Swaps in a nanobody against a Gordonia leucine rich repeat variant

The target is a leucine rich repeat variant from Gordonia.

Target sequence: MITSLSEYESLLNSDDLEDRHRVARDSAPAEVWLRIISEVPEYRAFVVQNKTLPLDVLRILAQDVDRDVRFTVAMRRAAAKDETIARLLASDSDAGVRAALAKNPKLDQTVLQQLARDEDEWVRECAQDSLARRAQSSS

Starting nanobody, numbered sequentially along its chain: QVQLQESGGGLVQPGGSLRLSCAASGDVSRIYSMGWYRQSPGKQRELVATIHPDGSTDHVYSVKGRFTISRENAKNAWYLQMNSLKPEDTGVYYCHALLTKGVHSWGQGTQVTVSS

Structure prediction before any mutation:
């Protein structure tokens, strides 16, 4: 478990591959993650790749200025299951982020149906494909 | 200072396979995670797959079970094995690395065309 911003920085900037392994795999208390992403926004690109993030952290990252950070959140199953995060990402200005959300297998069907009526043809296609796959799986 | 070079693209029939390779050179100790993106005609660039420092992966749902990302750390190389290719997989494929300090490095792209 990572216990502080200074520990996170030490692990991230280490030339030891095991330390970078810990950055990718280790959990941390929510308050530690929140401090990292607020005090050093440059670290958000690494933080978002960690699959142990609590929802409070994912909600902030879902609003990040970097579309690739938001895109990565859209791929998280936990993020798509959260109503607040799903609504934020479904209204994202970037069609790629909305398309990524439409492909997420845990996305609520109501939000997915909204994306099937999206202004962007690619987003509509992704959502319609996802609806079709779910219909096939339930039969 | 990190240079990425793709290889392995080409023309293949539906159902076929290709293996993309990416070789990294320069200040390779800065590489945190490695990946592949693609851009199909008329669409925005999308992530295809990422391999993280701990060996875990993320991939877009549409390639699940068909594409496999892997790496050879000793060679500073990573690969995308693409099986059961479909016409919708057609696009320019870019290798990608996330470097320290949040810097992104990109290859020049290699064309993959799936057509009968």
């Amino acid at each position: 478990m990572i216990t502080s911003l200074s520990e996170y920085e030490s692990l991230l900037n280490s030339d030891d591959l095991e330390d970078r392994h810990r950055v990718a795999r280790d959990s941390a208390p929510a308050e530690v993650w929140l401090r990292i992403i607020s005090e050093v926004p440059e670290y958000r690109a690494f933080v978002v790749q960690n699959k142990t993030l609590p929802l409070d952290v994912l909600r902030i990252l879902a609003q990040d200025v970097d579309r690739d950070v938001r895109f990565t959140v859209a791929m998280r199953r936990a993020a798509a299951k959260d109503e607040t995060i799903a609504r934020l990402l479904a209204s994202d200005s970037d069609a790629g982020v909305r398309a990524a959300l439409a492909k997420n297998p845990k996305l609520d069907q109501t939000v997915l149906q909204q994306l099937a009526r999206d202004e962007d043809e690619w987003v509509r296609e992704c959502a319609q494909d996802s609806l079709a796959r779910r219909a096939q799986s339930s039969s | 200072q990190v240079q990425l070079q793709e290889s392995g693209g080409g023309l293949v029939q539906p159902g076929g396979s290709l293996r993309l390779s990416c070789a990294a050179s320069g200040d390779v100790s800065r590489i945190y995670s490695m990946g592949w993106y693609r851009q199909s005609p008329g669409k925005q660039r999308e992530l295809v797959a990422t391999i993280h420092p701990d060996g875990s992966t993320d991939h877009v749902y549409s390639v699940k079970g068909r594409f496999t990302i892997s790496r050879e750390n000793a060679k500073n190389a990573w690969y995308l094995q693409m099986n059961s290719l479909k016409p919708e997989d057609t696009g320019v494929y870019y290798c990608h690395a996330l470097l320290t300090k949040g810097v992104h490095s990109w290859g020049q792209g290699t064309q993959v065309t799936v057509s009968s």

All structures and outcomes here are predictions drawn from computed models of the interface, not measurements.

Following a swap of Y to F at position 32, how does the binder compare with the starting design? It is predicted to bind worse. In CDR1, Y32 rests against the target's L12, V23 and F46. Phenylalanine keeps those partners, and the binder's Y61 gains contact with target K103, so the contacts do not explain the loss. The tyrosine hydroxyl presumably contributes something that a bare ring cannot. The starting design remains the current lead, on which the next mutant is built.

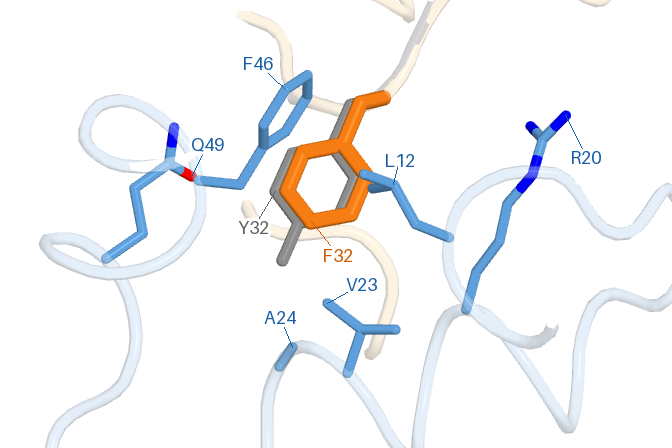
The swap of Y to F at position 32, with the old side chain gray, the new one orange and target residues, including L12, V23 and F46, blue. Each close-up shows one of several predicted models, with close polar atoms joined by dashes; some don't hold up in repeat predictions, and the text doesn't count them.

Does D to S at position 54 weaken or strengthen the association with the target? It weakens the predicted association, and the swap is dropped. D54, in CDR2, lies against the target's H21, A24 and R25, which the shorter serine only grazes. Reduced contact may be the cost in this design, perhaps along with the loss of a negative charge near R25.

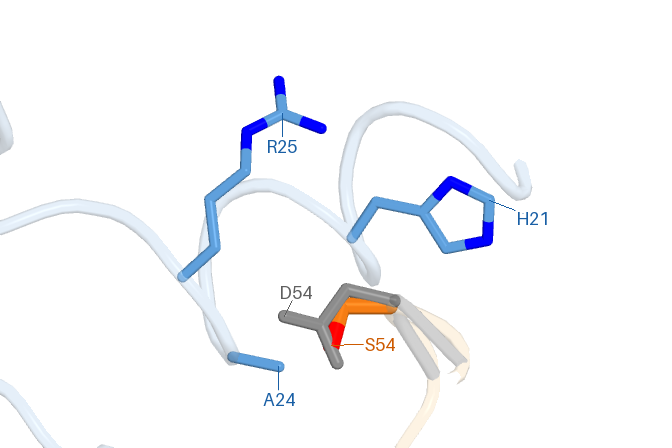
The swap of D to S at position 54, beside target H21, A24 and R25.

Do S to I at position 29 and Y to A at position 32 together weaken the interaction? Yes, the predicted interaction is far weaker, and neither is kept. In the current lead, S29 makes a backbone hydrogen bond to target R20, while Y32 covers target L12, V23 and F46. The mutant cannot be placed reliably on the target, so its contacts are unknown. Stripping the ring from a hydrophobic patch is a plausible cause, but these CDR1 swaps cannot be judged separately.

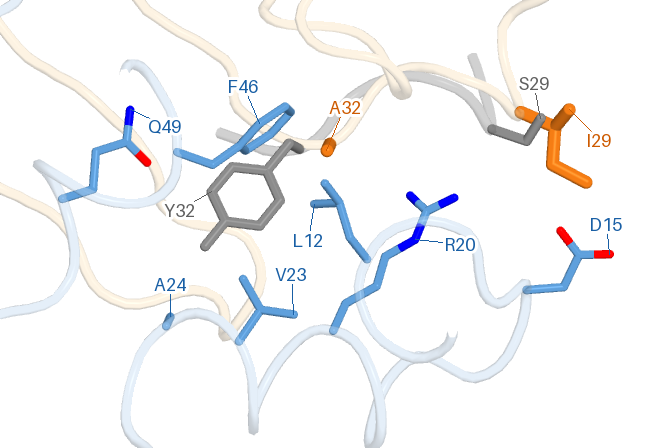
The swaps of S to I at position 29 and Y to A at position 32, with target L12, R20, V23 and F46.

With Y to F at position 32 and P to F at position 53, how does the binder compare with the current lead? It is expected to bind worse, so the pair is set aside. F32 retains the tyrosine's partners and adds target Q49. In CDR2, P53 meets target R20 and A24, whereas F53 meets R20 and H21. The binder's V60 and Y61 gain contacts, but its I31 loses a backbone hydrogen bond to target R20 and its K43 leaves target W122. Since F32 is already unfavorable alone, the part played by F53 is unclear.

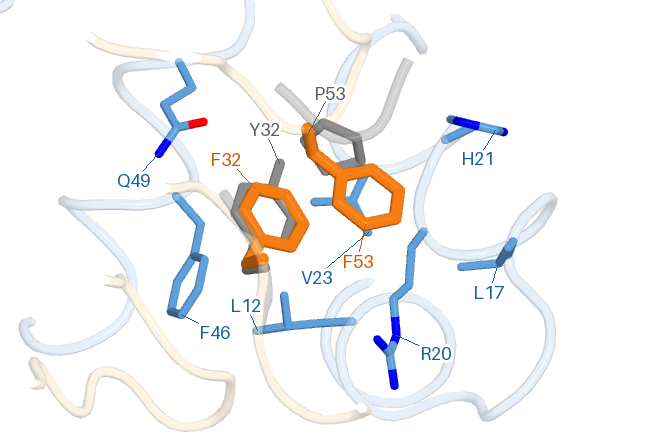
The swaps of Y to F at position 32 and P to F at position 53, with target L12, R20, H21, V23, F46 and Q49.

Does H to F at position 52 weaken or strengthen the association? It does neither in the prediction, and the current lead stands. This CDR2 histidine leans on target Q49 and hydrogen bonds to it. Phenylalanine keeps the contact without the bond, while the binder's E46 and D54 lose touch with target W122 and R25, respectively. The histidine's hydrogen bond appears to be dispensable.

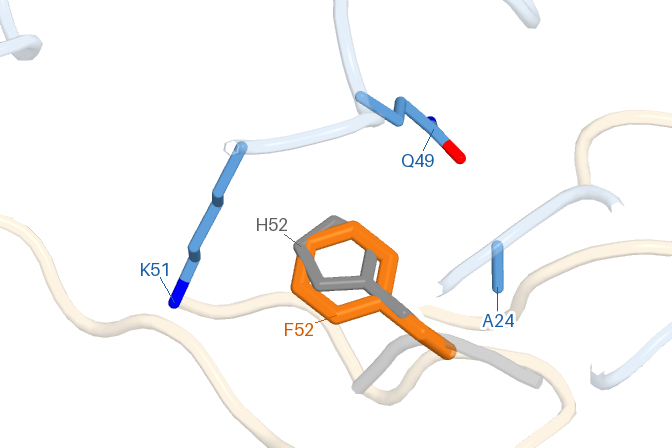
The swap of H to F at position 52, near target A24, Q49 and K51.

Does P to T at position 53 weaken the interaction? Yes, it weakens the modelled interaction greatly, and proline stays. Threonine preserves the contact with target R20 and adds a backbone hydrogen bond to target H21, but gives up target A24. Proline restricts the backbone, so it may hold CDR2 in a shape that fits this helical surface, a benefit that a new hydrogen bond would not necessarily replace.

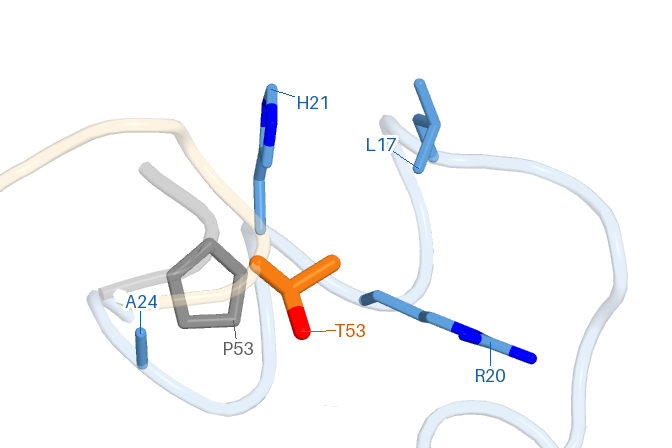
The swap of P to T at position 53, with target R20, H21 and A24.

Following S to D at position 56, how does the binder compare with the current lead? It is predicted to bind better, and this mutant becomes the current lead. The CDR2 serine has no lasting contact with the target, whereas aspartate forms a salt bridge with target K51. The binder's D58 also gains contact with target M75, and its Y61 with target K103, although H52 loses its hydrogen bond to target Q49. The likely benefit is that an idle position now offers a negative charge to a nearby lysine.

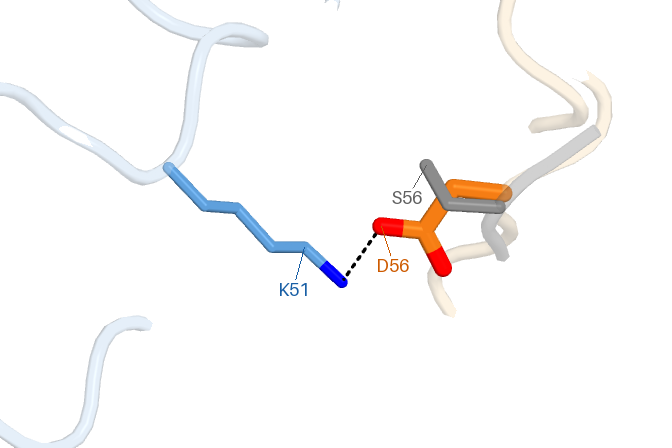
The swap of S to D at position 56, beside target K51.

Does combining H to F at position 52 with L to W at position 98 weaken or strengthen the association? It weakens the computed association sharply, and both swaps are discarded. F52 touches target K51 as well as Q49. In CDR3, L98 sits against target A45 and F46, but tryptophan keeps only A45. The framework contacts shift too: the binder's R45 loses its salt bridge to target D68, while its K43 gains one to target E125. F52 alone makes little difference in the starting design, so suspicion falls on the bulky tryptophan, though it is not tested by itself.

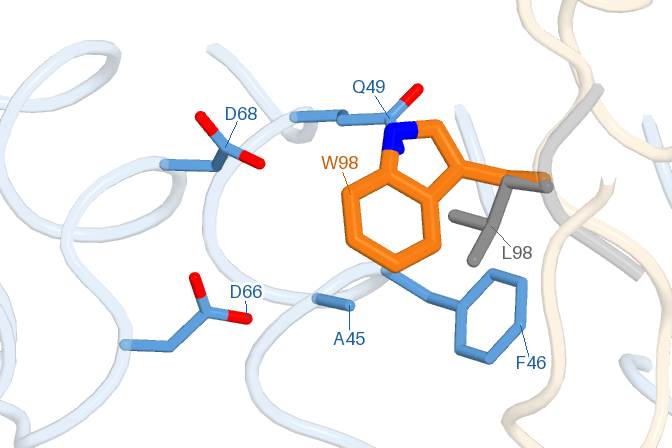
The swap of L to W at position 98, with target A45, F46, Q49 and D68.

Does S to F at position 33 weaken the interaction? Yes, by a wide margin in the prediction, so serine is retained. S33, in CDR1, hydrogen bonds to target Q49. With phenylalanine there, no trustworthy arrangement of the complex emerges. The ring cannot make serine's side-chain hydrogen bond and may be too large for the space.

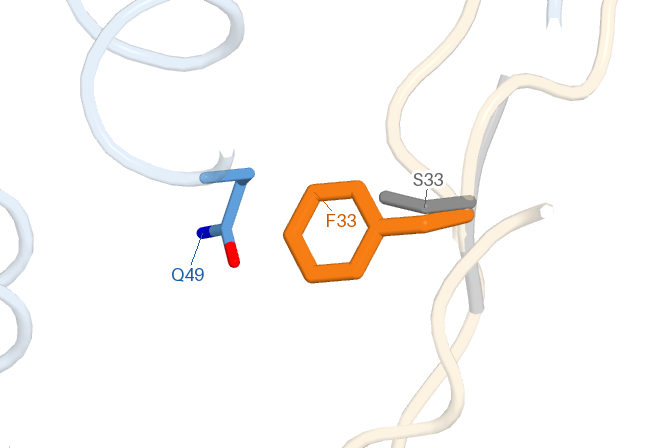
The swap of S to F at position 33, beside target Q49.

After D to Y at position 58, how does the binder compare with the current lead? It is predicted to bind far worse, and the swap is rejected. In the current lead, this CDR2 aspartate forms salt bridges with target K51 and R76 and touches target M75. Tyrosine lies against K51 and hydrogen bonds to it, but engages neither of the others. The binder's T57 also loses its backbone hydrogen bond to K51, and its Y61 leaves M75 and picks up target R133. This basic patch seems to need a negative charge, for which a neutral hydrogen bond is a poor substitute.

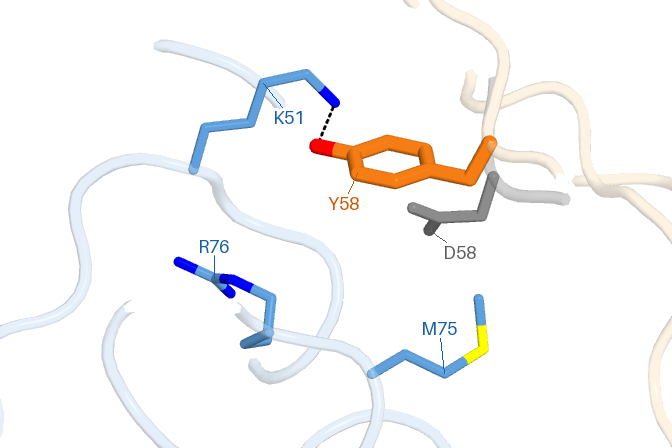
The swap of D to Y at position 58, with target K51, M75 and R76.

Do T to E at position 100 and K to V at position 101 weaken or strengthen the association? They weaken the predicted association severely and are not carried forward. Both original CDR3 residues only brush the target, T100 near its L12, N13, R20 and F46, and K101 near its E42 and F46. The mutant has no dependable placement, so contacts do not explain the size of the loss. A changed loop shape or the more negative charge could be responsible, through either swap or both.

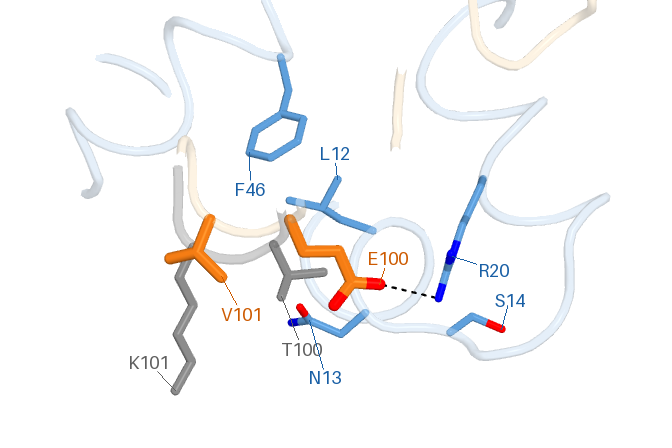
The swaps of T to E at position 100 and K to V at position 101, with target L12, N13, R20 and F46.

Do S to R at position 29 and R to G at position 30 weaken the interaction? No, the modelled interaction tightens, and both CDR1 swaps join D56 in the current lead. R29 keeps the backbone hydrogen bond to target R20 and adds a salt bridge with target D15. Position 30 only skims R20, before and after, and the binder's T100 now settles against target L12. The new charge pair may help, and glycine may let the loop adjust, but neither swap can be credited alone.

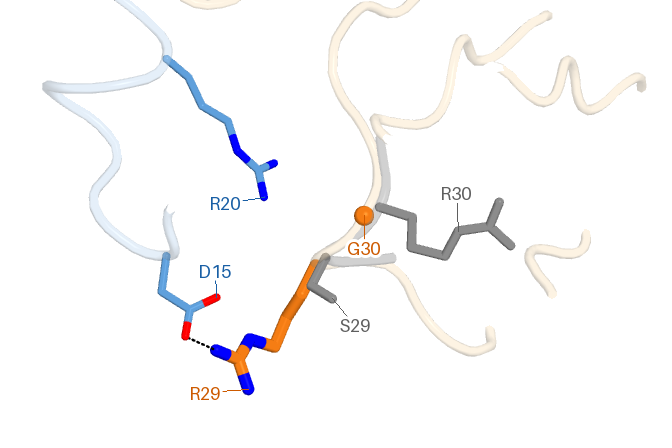
The swaps of S to R at position 29 and R to G at position 30, near target D15 and R20.

Following H to V at position 52, how does the binder compare with the current lead? It is expected to bind better, and V52 is carried forward. Histidine in this background touches only target Q49, while valine touches both Q49 and target A24. Given that phenylalanine brings no gain in the starting design, hydrophobicity alone is probably not the reason. A compact, branched side chain may simply fit better beside the alanine.

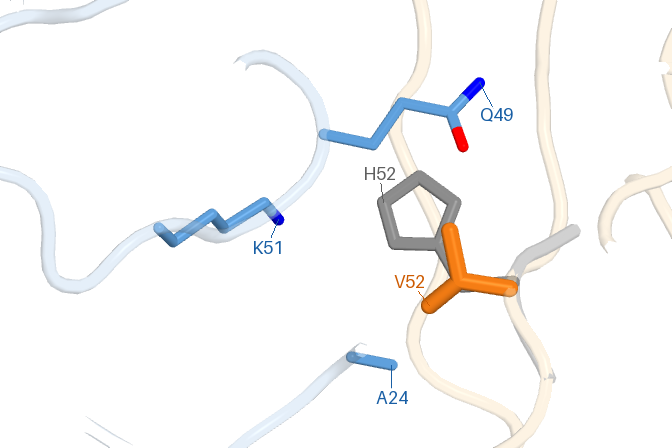
The swap of H to V at position 52, with target A24, Q49 and K51.

Does D to S at position 54, made in this current lead, weaken or strengthen the association? It does neither to any clear degree in the prediction, so D54 stays. Aspartate now rests only on target H21, and serine makes glancing contact with target H21, A24 and R25. The same swap hurts the starting design, where D54 is more engaged and perhaps has more to lose. The binder's P53 and V60 also lose contact with target A24 and F71, respectively, and D56 loses its salt bridge to target K51. The contacts do not show why these losses cost so little.

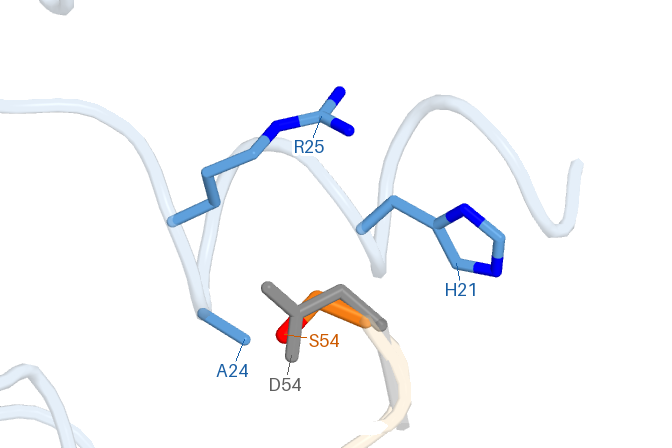
The swap of D to S at position 54, with target H21, A24 and R25.

Does L to T at position 98 weaken the interaction? Yes, the computed interaction is much weaker, and leucine is kept. L98 spans target A45 and F46, whereas threonine reaches only F46, and the binder's T100 loses contact with target R20. Threonine is probably too short and polar for this hydrophobic spot. The tryptophan mutant also covers only part of it, which suggests that leucine's shape matters.

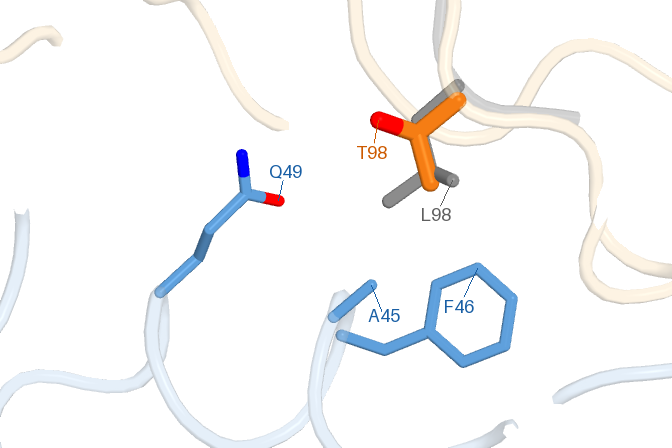
The swap of L to T at position 98, beside target A45, F46 and Q49.

With Y to R at position 32, how does the binder compare with the current lead? It is predicted to bind far worse, and the current lead is unchanged. Here Y32 lies against target L12, V23 and F46 and hydrogen bonds to the backbone of target A24. Arginine still touches L12 and F46 and bonds to the L12 backbone, but it abandons V23 and A24 and brings its positive charge up against target R20. The binder's R29 and I31 both lose their backbone hydrogen bonds to R20. Charge repulsion and the missing aromatic ring probably unsettle CDR1 together.

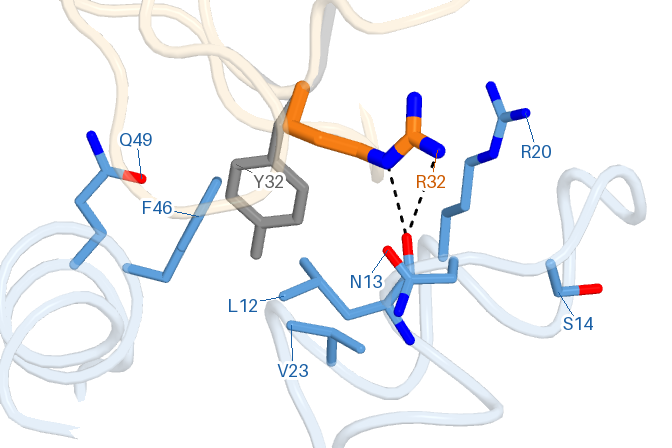
The swap of Y to R at position 32, with target L12, R20, V23 and F46.

The best design overall carries S to R at position 29, R to G at position 30, H to V at position 52 and S to D at position 56. It is predicted to bind far better than the starting nanobody, and its interface is modelled with confidence.

Final sequence: QVQLQESGGGLVQPGGSLRLSCAASGDVRGIYSMGWYRQSPGKQRELVATIVPDGDTDHVYSVKGRFTISRENAKNAWYLQMNSLKPEDTGVYYCHALLTKGVHSWGQGTQVTVSS

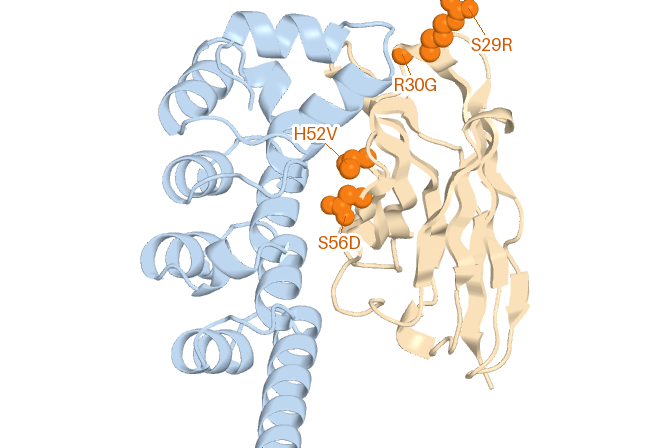
The whole final complex, with the target pale blue, the binder pale orange and the side chains that differ from the start as orange spheres.

Against this target, the predictions favor a CDR1 with tyrosine at position 32, covering target L12, V23 and F46 and hydrogen bonding to the A24 backbone. They also favor a small polar serine at position 33 for target Q49, and backbone hydrogen bonds from positions 29 and 31 to target R20. The binder's R29 and G30 are favored as a pair, although the salt bridge to target D15 does not persist in the final model.

In CDR2, the preference is for compact valine at position 52 and proline at position 53 beside target A24, then aspartates at positions 56 and 58 facing the basic patch of target K51 and R76. Position 54 tolerates serine in the final design but not in the starting one. In CDR3, a medium-sized hydrophobic leucine at position 98 suits target A45 and F46. The framework also carries part of the modelled interface, with the binder's E46, L47, V60 and Y61 meeting the surface formed by target F71, M75, K103 and W122, though no mutant tests those positions.

The predictions argue against removing the hydroxyl or adding a positive charge at position 32, a large ring at position 33, threonine at position 53 or 98, and trading the charge at position 58 for tyrosine. They also disfavor the binder pairs F52 with W98 and E100 with V101, the latter a reminder that residues with little direct contact are not always free to change.